The target is a putative conserved transcriptional regulator of the XRE family from Desulfovibrionaceae.

Target sequence: MNDLQTAFGDHLRFLRKAKNMTQEKLAEKSGLSVQYLGDVERGKANPTIAILEKIGSALEVSLVELFDIEDFQAHSDDLRQFVQEYVIRADSESIRRLYGIIRIISS

Starting binder sequence: SSSSDFFLLWLLNRFLQLSQELDAIKASGDTSEEARERAREITEELQAVKELMEKVVEARRRS

Co-folded model of the target and the binder:
């Protein structure tokens, strides 16, 4: 399920090391604690868009580059199960939100 | 491109996770200030994720 967070964290670690930065240095430049940044790199944290922008700025890369992870393949059965469970438990407002996102992605 | 696909998948997963958290707060009936503040934070983040998805999709159409 969290293969996406792990893949992102691994890529972030790669980019940080390519810029010759320690976790401490990147955390300082991003305004984050070293513990939190380490959790992001281990796939254990859910950064907001605002936090991701701070990390990208500190690494001098765009959000697109920050998420430029080639050859990632999501396991379709895992993704299908996640969506099915969400739909089963979601209330009407949540279904409307999901419908709106699907239209954006499918347009 | 495959990198745009990863970005959209990551954003969609975050959207669903945040939506589930918001649903859990509403279902709990918790009216504390902590719960209200968290719900506001989630609502704002859902909007930010949605707006970023729109930008990513629009960029794909132009390429």
């Amino acid at each position: 399920m969290n293969d996406l967070q792990t893949a992102f964290g691994d890529h972030l670690r790669f980019l940080r090391k390519a810029k010759n930065m320690t976790q401490e240095k990147l955390a300082e430049k991003s305004g984050l604690s070293v513990q939190y940044l380490g959790d992001v790199e281990r796939g254990k944290a859910n950064p907001t868009i605002a936090i991701l922008e701070k990390i990208g700025s500190a690494l001098e890369v765009s959000l697109v580059e920050l998420f430029d992870i080639e050859d990632f393949q999501a396991h379709s059965d895992d993704l299908r199960q996640f969506v099915q469970e969400y739909v089963i438990r979601a209330d009407s407002e949540s279904i409307r939100r999901l419908y709106g996102i699907i239209r954006i992605i499918s347009s | 491109s495959s990198s745009s696909d990863f970005f959209l998948l990551w954003l969609l997963n975050r959207f669903l996770q945040l939506s589930q958290e918001l649903d859990a707060i509403k279902a709990s009936g918790d009216t504390s200030e902590e719960a209200r503040e968290r719900a506001r934070e989630i609502t704002e983040e859902l909007q930010a994720v949605k707006e970023l998805m729109e930008k990513v999709v629009e960029a794909r159409r132009r390429s």

All structures and binding effects here are computed estimates that only experiments could confirm.

Step 1. Binder Arg14, in the first helix, rests against Asn46 in a target loop. What does the mutation R14H do?

Prediction: The modelled interaction gets stronger, and this design becomes the reference. His14 keeps the contact and adds a hydrogen bond to target Asn46, while binder Gln17 gains one to target Gln5. A compact polar ring probably meets the asparagine's amide better than a long, flexible arginine.

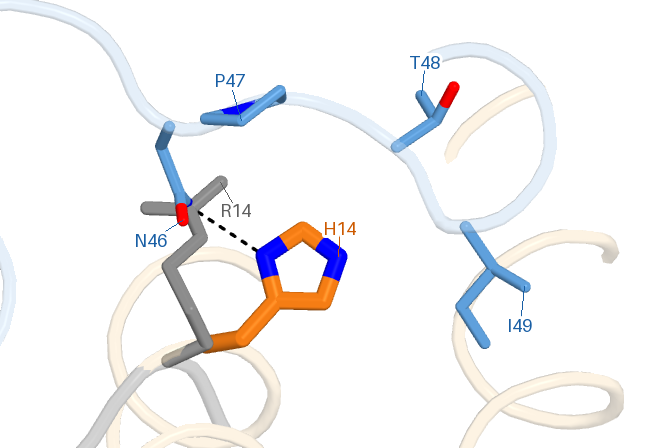
R14H near target Asn46, Pro47 and Thr48, with the old side chain gray, the new one orange and target residues blue. Each close-up shows one of several predicted models, with close polar atoms joined by dashes; a bond that most other predictions lack is treated as absent in the text.

Step 2. Binder His14 hydrogen-bonds to target Asn46, binder Gln20 lies against target Tyr86, and binder Thr43 has no steady partner. How do H14Y, Q20A and T43V fare together?

Prediction: The predicted effect is negative. Tyr14 touches target Asn46 without the hydrogen bond, Ala20 hardly reaches target Tyr86, and Val43 finds no partner. Either loss could contribute.

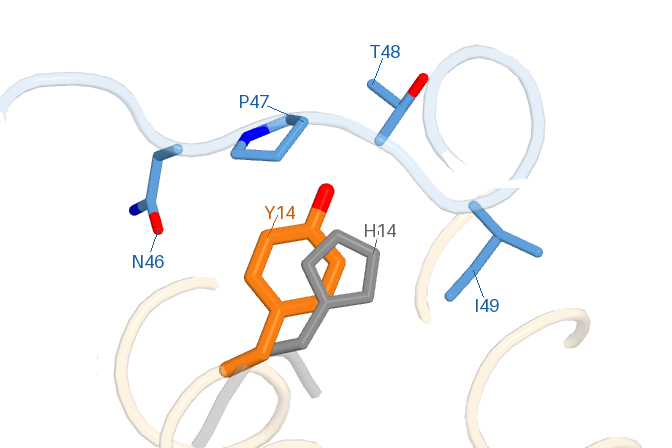
H14Y beside target Asn46, Pro47 and Thr48.

Step 3. Binder Leu9 touches target Leu4. Binder Asp23 sits near target Asp91, hydrogen-bonds to Ser94 and forms a salt bridge with Arg97. In the second helix, binder Glu45 touches target Thr48 and hydrogen-bonds to the Ile49 backbone. What follows from L9A, D23H and E45R?

Prediction: The set is predicted to be very harmful, leaving no reliable binding arrangement. Shrinking a nonpolar side chain and replacing both acids could each matter, and their effects cannot be separated.

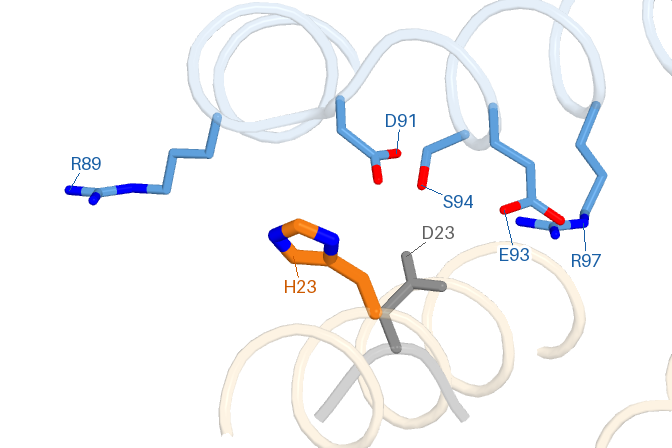
D23H with target Asp91, Glu93, Ser94 and Arg97.

Step 4. Binder Asn13 touches target Leu4, binder His14 bonds to target Asn46, and binder Lys50 lies against target Ile101 and Ile104. What happens with N13Y, H14Q and K50E?

Prediction: The modelled interaction gets weaker. Tyr13 additionally reaches target Phe82 and Gln14 keeps the hydrogen bond, but Glu50 loses target Ile104. Binder Trp10 also leaves target Pro47 and Leu52, so disturbed packing may outweigh the gains.

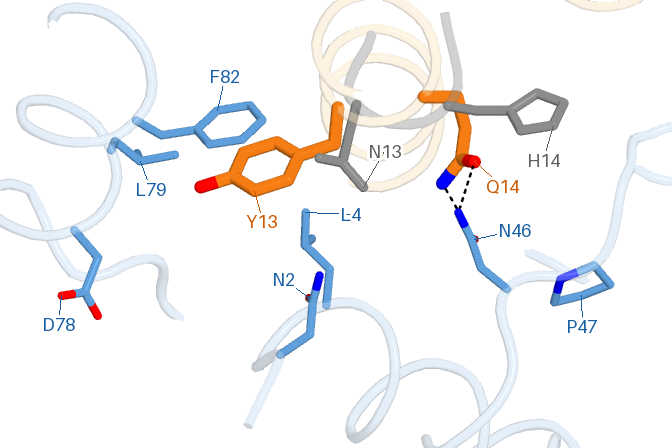
N13Y and H14Q among target Leu4, Asn46, Pro47 and Phe82.

Step 5. Binder Asp5, early in the first helix, makes no lasting target contact. Does D5L change anything?

Prediction: The mutation is predicted to be harmless but no improvement, so the reference stays. Leu5 only grazes target Ile105, and the binder shifts. Binder Leu8 and Leu9 gain nonpolar contacts while binder Asp23 loses its bonds to target Ser94 and Arg97, possibly an even trade.

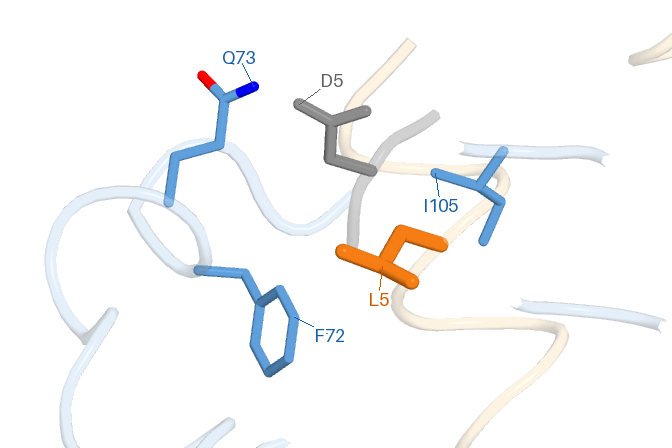
D5L near target Phe72, Gln73 and Ile105.

Step 6. Binder Asn13 meets target Leu4, binder Glu45 bonds to the target Ile49 backbone, and binder Arg61 has no steady contact in the reference. What comes of N13R, E45R and R61E?

Prediction: The predicted effect is strongly negative, and the complex cannot be modelled with confidence. E45R also appears in step 3, which makes it a suspect, although neither step isolates it.

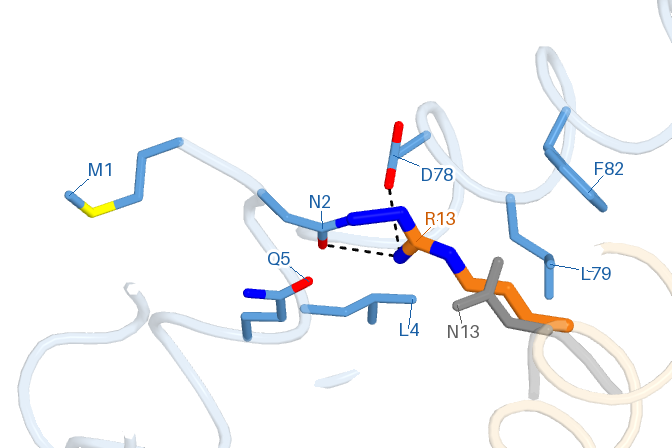
N13R with target Asn2, Leu4, Asp78 and Phe82.

Step 7. Binder Phe15 covers target Arg97 and Ile101, binder Val57 touches target Ile104, and binder Arg61 is unpartnered. How does the design respond to F15L, V57L and R61P?

Prediction: These mutations are predicted to be harmful. Leu15 retains only target Ile101, Leu57 meets target Ile105 instead of Ile104, and Pro61 has no steady contact. Losing an aromatic ring beside the arginine may be costly, and proline may unsettle the helix end.

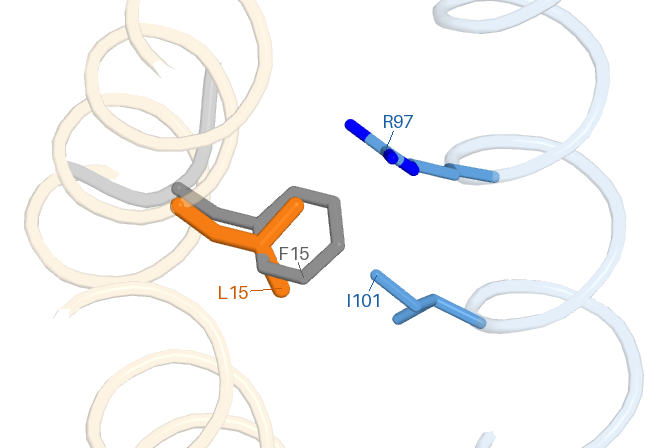
F15L next to target Arg97 and Ile101.

Step 8. Binder Phe7 sits against target Leu63 and Phe67, binder Leu9 against target Leu4, and binder Lys50 against target Ile101 and Ile104. What do F7Y, L9H and K50R bring?

Prediction: A weaker modelled interaction results. Tyr7 exchanges target Leu63 for Val64, while His9 and Arg50 keep the old partners. The contacts explain little, though polar groups at binder positions 7 and 9 may suit their oily surroundings poorly.

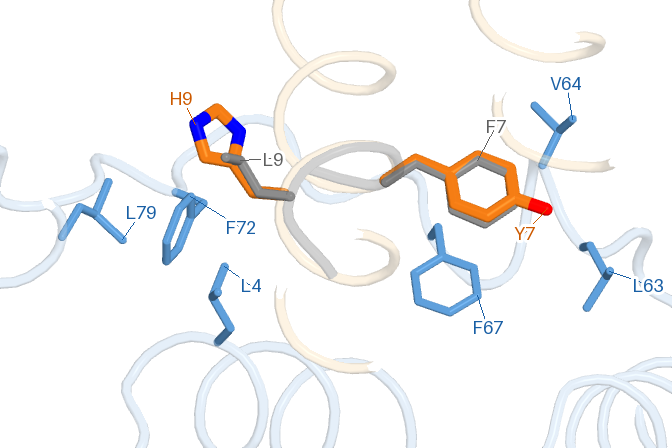
F7Y and L9H among target Leu4, Leu63, Val64 and Phe67.

Step 9. Binder Phe6 nestles among target Leu4, Ala7, Phe8, Phe67, Ile69 and Phe72. What is the effect of F6M?

Prediction: This mutation alone is predicted to be very harmful. Met6 holds only target Ile69 and Phe72, and binder Trp10 loses target Leu4. Methionine is nonpolar too, but it apparently cannot fill this aromatic pocket as a broad, rigid ring does.

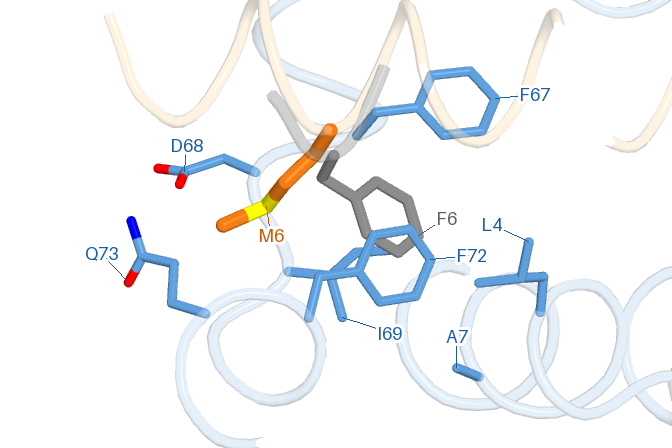
F6M with target Leu4, Ala7, Phe67, Ile69 and Phe72.

Step 10. Binder Phe7 touches target Leu63 and Phe67, binder His14 bonds to target Asn46, and binder Met53 contacts target Ile101 and Ile105. Where do F7L, H14Y and M53A lead?

Prediction: The predicted effect is neutral, and the reference is unchanged. Leu7 keeps target Phe67, Tyr14 touches target Asn46 and Thr48 without a hydrogen bond, and Ala53 only brushes the isoleucines. New contacts may compensate: binder Asp5 and Leu9 reach target Phe72, and binder Leu8 reaches target Ile105.

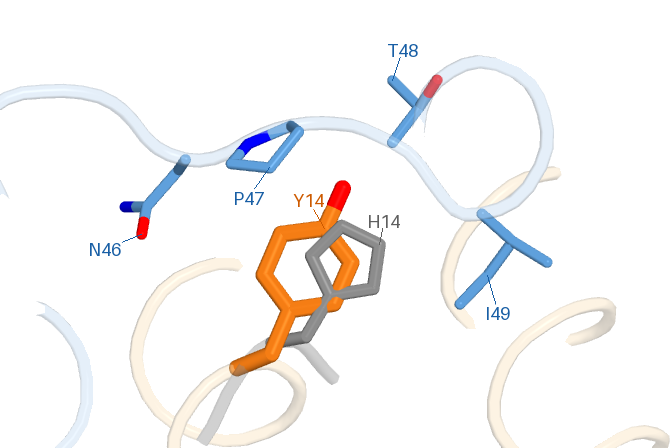
H14Y alongside target Asn46, Thr48 and Ile49.

Step 11. Binder Ser2, in the N-terminal loop, just brushes target Ile69. Does S2D matter?

Prediction: The modelled interaction stays about the same, and the mutation is not kept. Asp2 has no steady partner, which suggests this position contributes little.

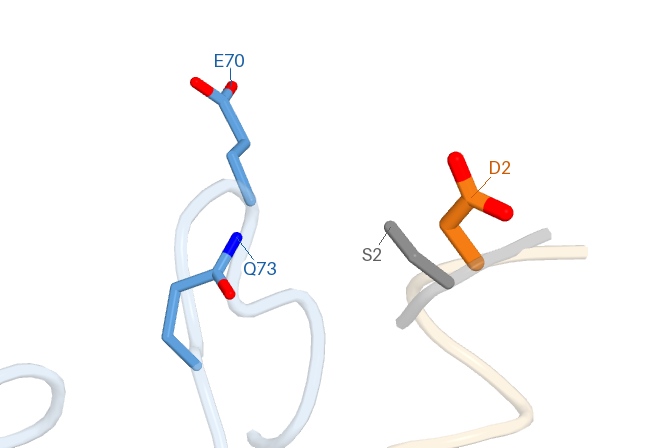
S2D near target Glu70 and Gln73.

Step 12. Binder Glu45 lies against target Thr48 and hydrogen-bonds to the backbone of target Ile49. What does E45F do?

Prediction: The predicted effect is strongly negative, with no dependable placement of the binder. Glutamate probably accepts a hydrogen bond from an exposed backbone NH at the start of a target helix. Phenylalanine cannot do that, nor can the arginine of steps 3 and 6.

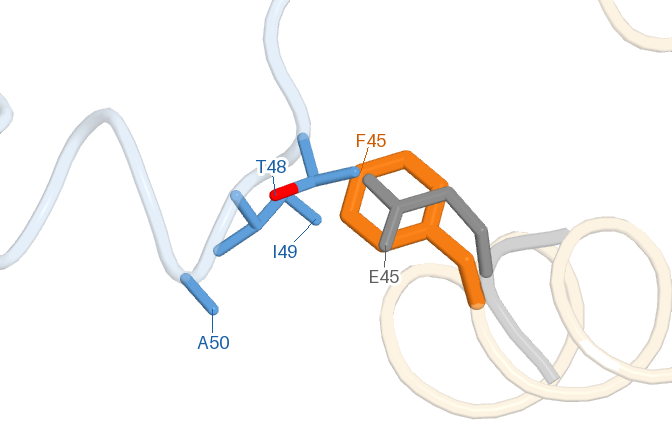
E45F, laid onto the earlier design's pose, with target Thr48, Ile49 and Ala50.

Step 13. Binder Trp10 spans target Leu4, Pro47, Leu52 and Phe67. How does W10H fare?

Prediction: The modelled interaction gets much weaker. His10 reaches only target Phe67, and binder Phe6 loses target Phe8. The smaller, more polar ring likely leaves this nonpolar hollow underfilled.

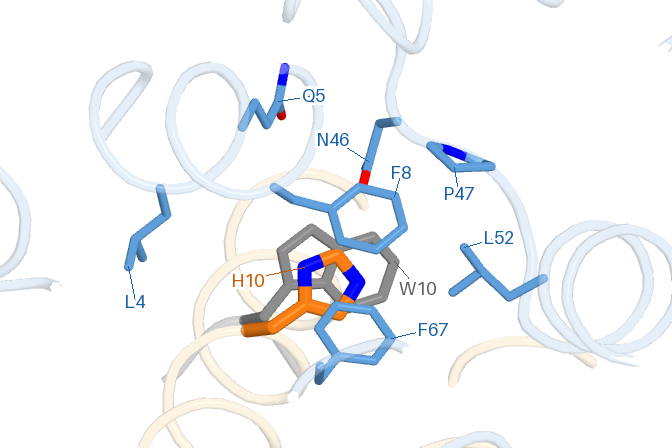
W10H among target Leu4, Pro47, Leu52 and Phe67.

Step 14. Binder Trp10 occupies that hollow, binder His14 bonds to target Asn46, and binder Glu54 touches target Ile104. What follows from W10I, H14N and E54Y?

Prediction: The combination is predicted to be very harmful, and no trustworthy complex emerges. Given step 13, losing the large ring at binder position 10 is a plausible cause, but the other mutations may share responsibility.

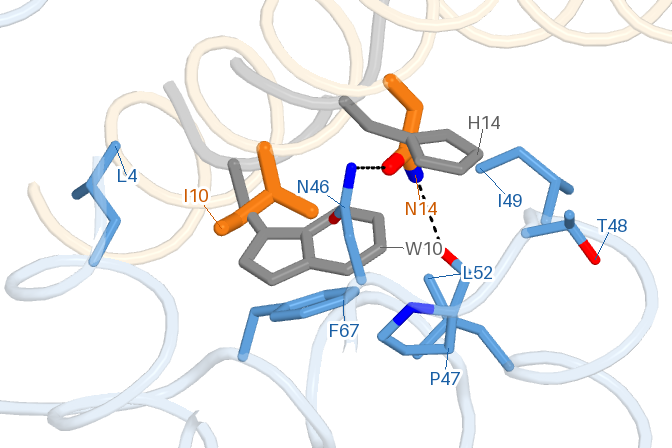
W10I and H14N with target Asn46, Pro47, Leu52 and Phe67.

Step 15. Binder Ser3 touches target Asp68, binder Phe6 fills the aromatic pocket, and binder Gln17 hydrogen-bonds to target Gln5. What happens with S3N, F6L and Q17E?

Prediction: A large negative effect is predicted. Asn3 adds target Val64 and Glu17 bonds to target Asn46 instead, but Leu6 retains only target Phe72. As in step 9, binder Trp10 loses target Leu4, which points toward the missing phenylalanine without isolating it.

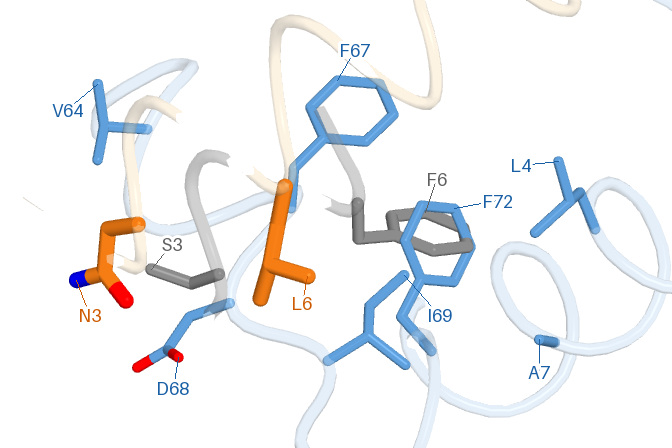
F6L and S3N near target Val64, Phe67, Asp68 and Phe72.

Step 16. Binder Ser3 rests on Asp68 in the target. What does S3R change?

Prediction: The mutation is predicted to be harmless, with no real gain, and the reference stands. Arg3 forms a salt bridge with target Asp68 and touches target Glu70. Charge pairs on a flexible end may add little because water competes for them.

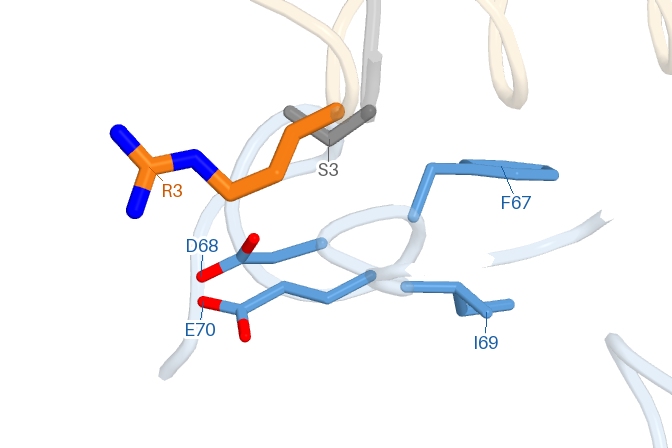
S3R beside target Asp68, Ile69 and Glu70.

Step 17. Binder Trp10 contacts target Leu4, Pro47, Leu52 and Phe67. What is the effect of W10Y?

Prediction: The modelled interaction is about as strong as before, so the reference keeps tryptophan. Tyr10 holds target Phe67 and trades the other partners for target Gln5 and Phe8. Unlike histidine, it seems large and hydrophobic enough for this site.

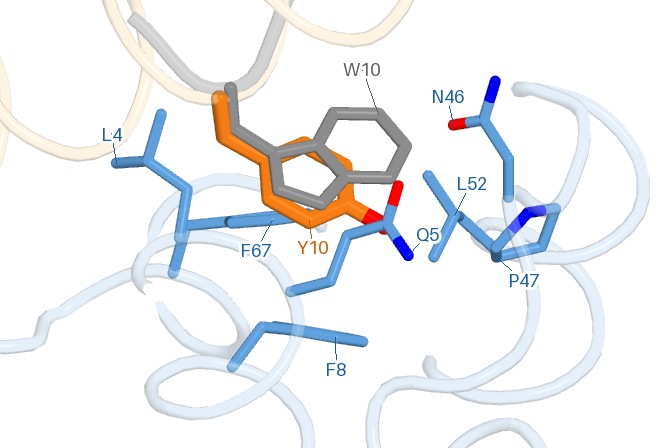
W10Y among target Gln5, Phe8, Leu52 and Phe67.

Step 18. Binder Ser4 has no steady contact, binder Phe7 touches target Leu63 and Phe67, and binder Met53 touches target Ile101 and Ile105. Where do S4G, F7L and M53A lead?

Prediction: The set is predicted to be helpful and becomes the reference. Gly4 has no partner, Leu7 keeps target Phe67, and Ala53 merely grazes the isoleucines. As in step 10, binder Asp5 and Leu9 reach target Phe72 and binder Leu8 reaches target Ile105, perhaps because smaller side chains let the helices settle differently. Keeping binder His14, adding Gly4, or both may explain the difference from that step.

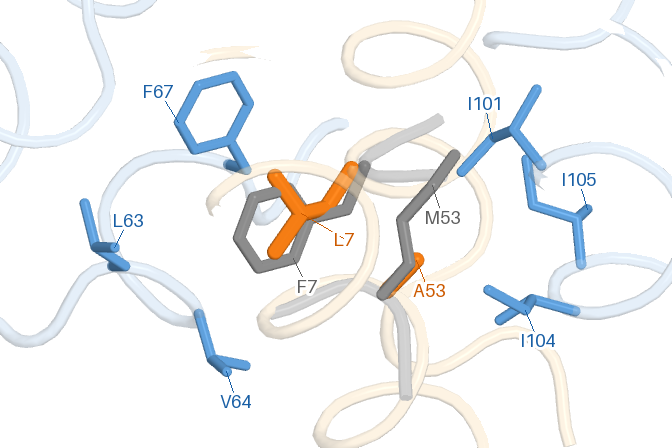
M53A and F7L with target Leu63, Phe67, Ile101 and Ile105.

The best design overall is that of step 18, carrying S4G, F7L, R14H and M53A. Its interface is modelled with confidence, and its predicted interaction is much stronger than the starting binder's.

Final binder sequence: SSSGDFLLLWLLNHFLQLSQELDAIKASGDTSEEARERAREITEELQAVKELAEKVVEARRRS

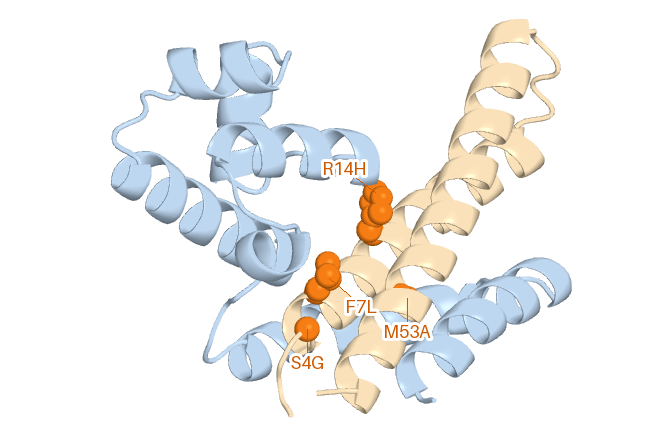
The whole final complex, with the target pale blue, the binder pale orange and side chains that differ from the start as orange spheres.

For this target, the predictions favor large aromatic side chains on the binder's first helix: phenylalanine at position 6, between target Phe8, Phe67 and Phe72, and tryptophan or tyrosine at position 10. They also favor glutamate at binder position 45, bonding to the target Ile49 backbone, and histidine at position 14, bonding to target Asn46.

Binder Leu9, Phe15, Gln20 and Lys50 look worth keeping, though they change only alongside other mutations. Smaller nonpolar residues at binder positions 7 and 53 work in combination, while the substitutions at positions 2, 3 and 5 offer no predicted gain alone. The predictions argue against replacing Phe6 with an aliphatic side chain, shrinking position 10 to a small polar ring, or giving position 45 a side chain that cannot accept the backbone hydrogen bond.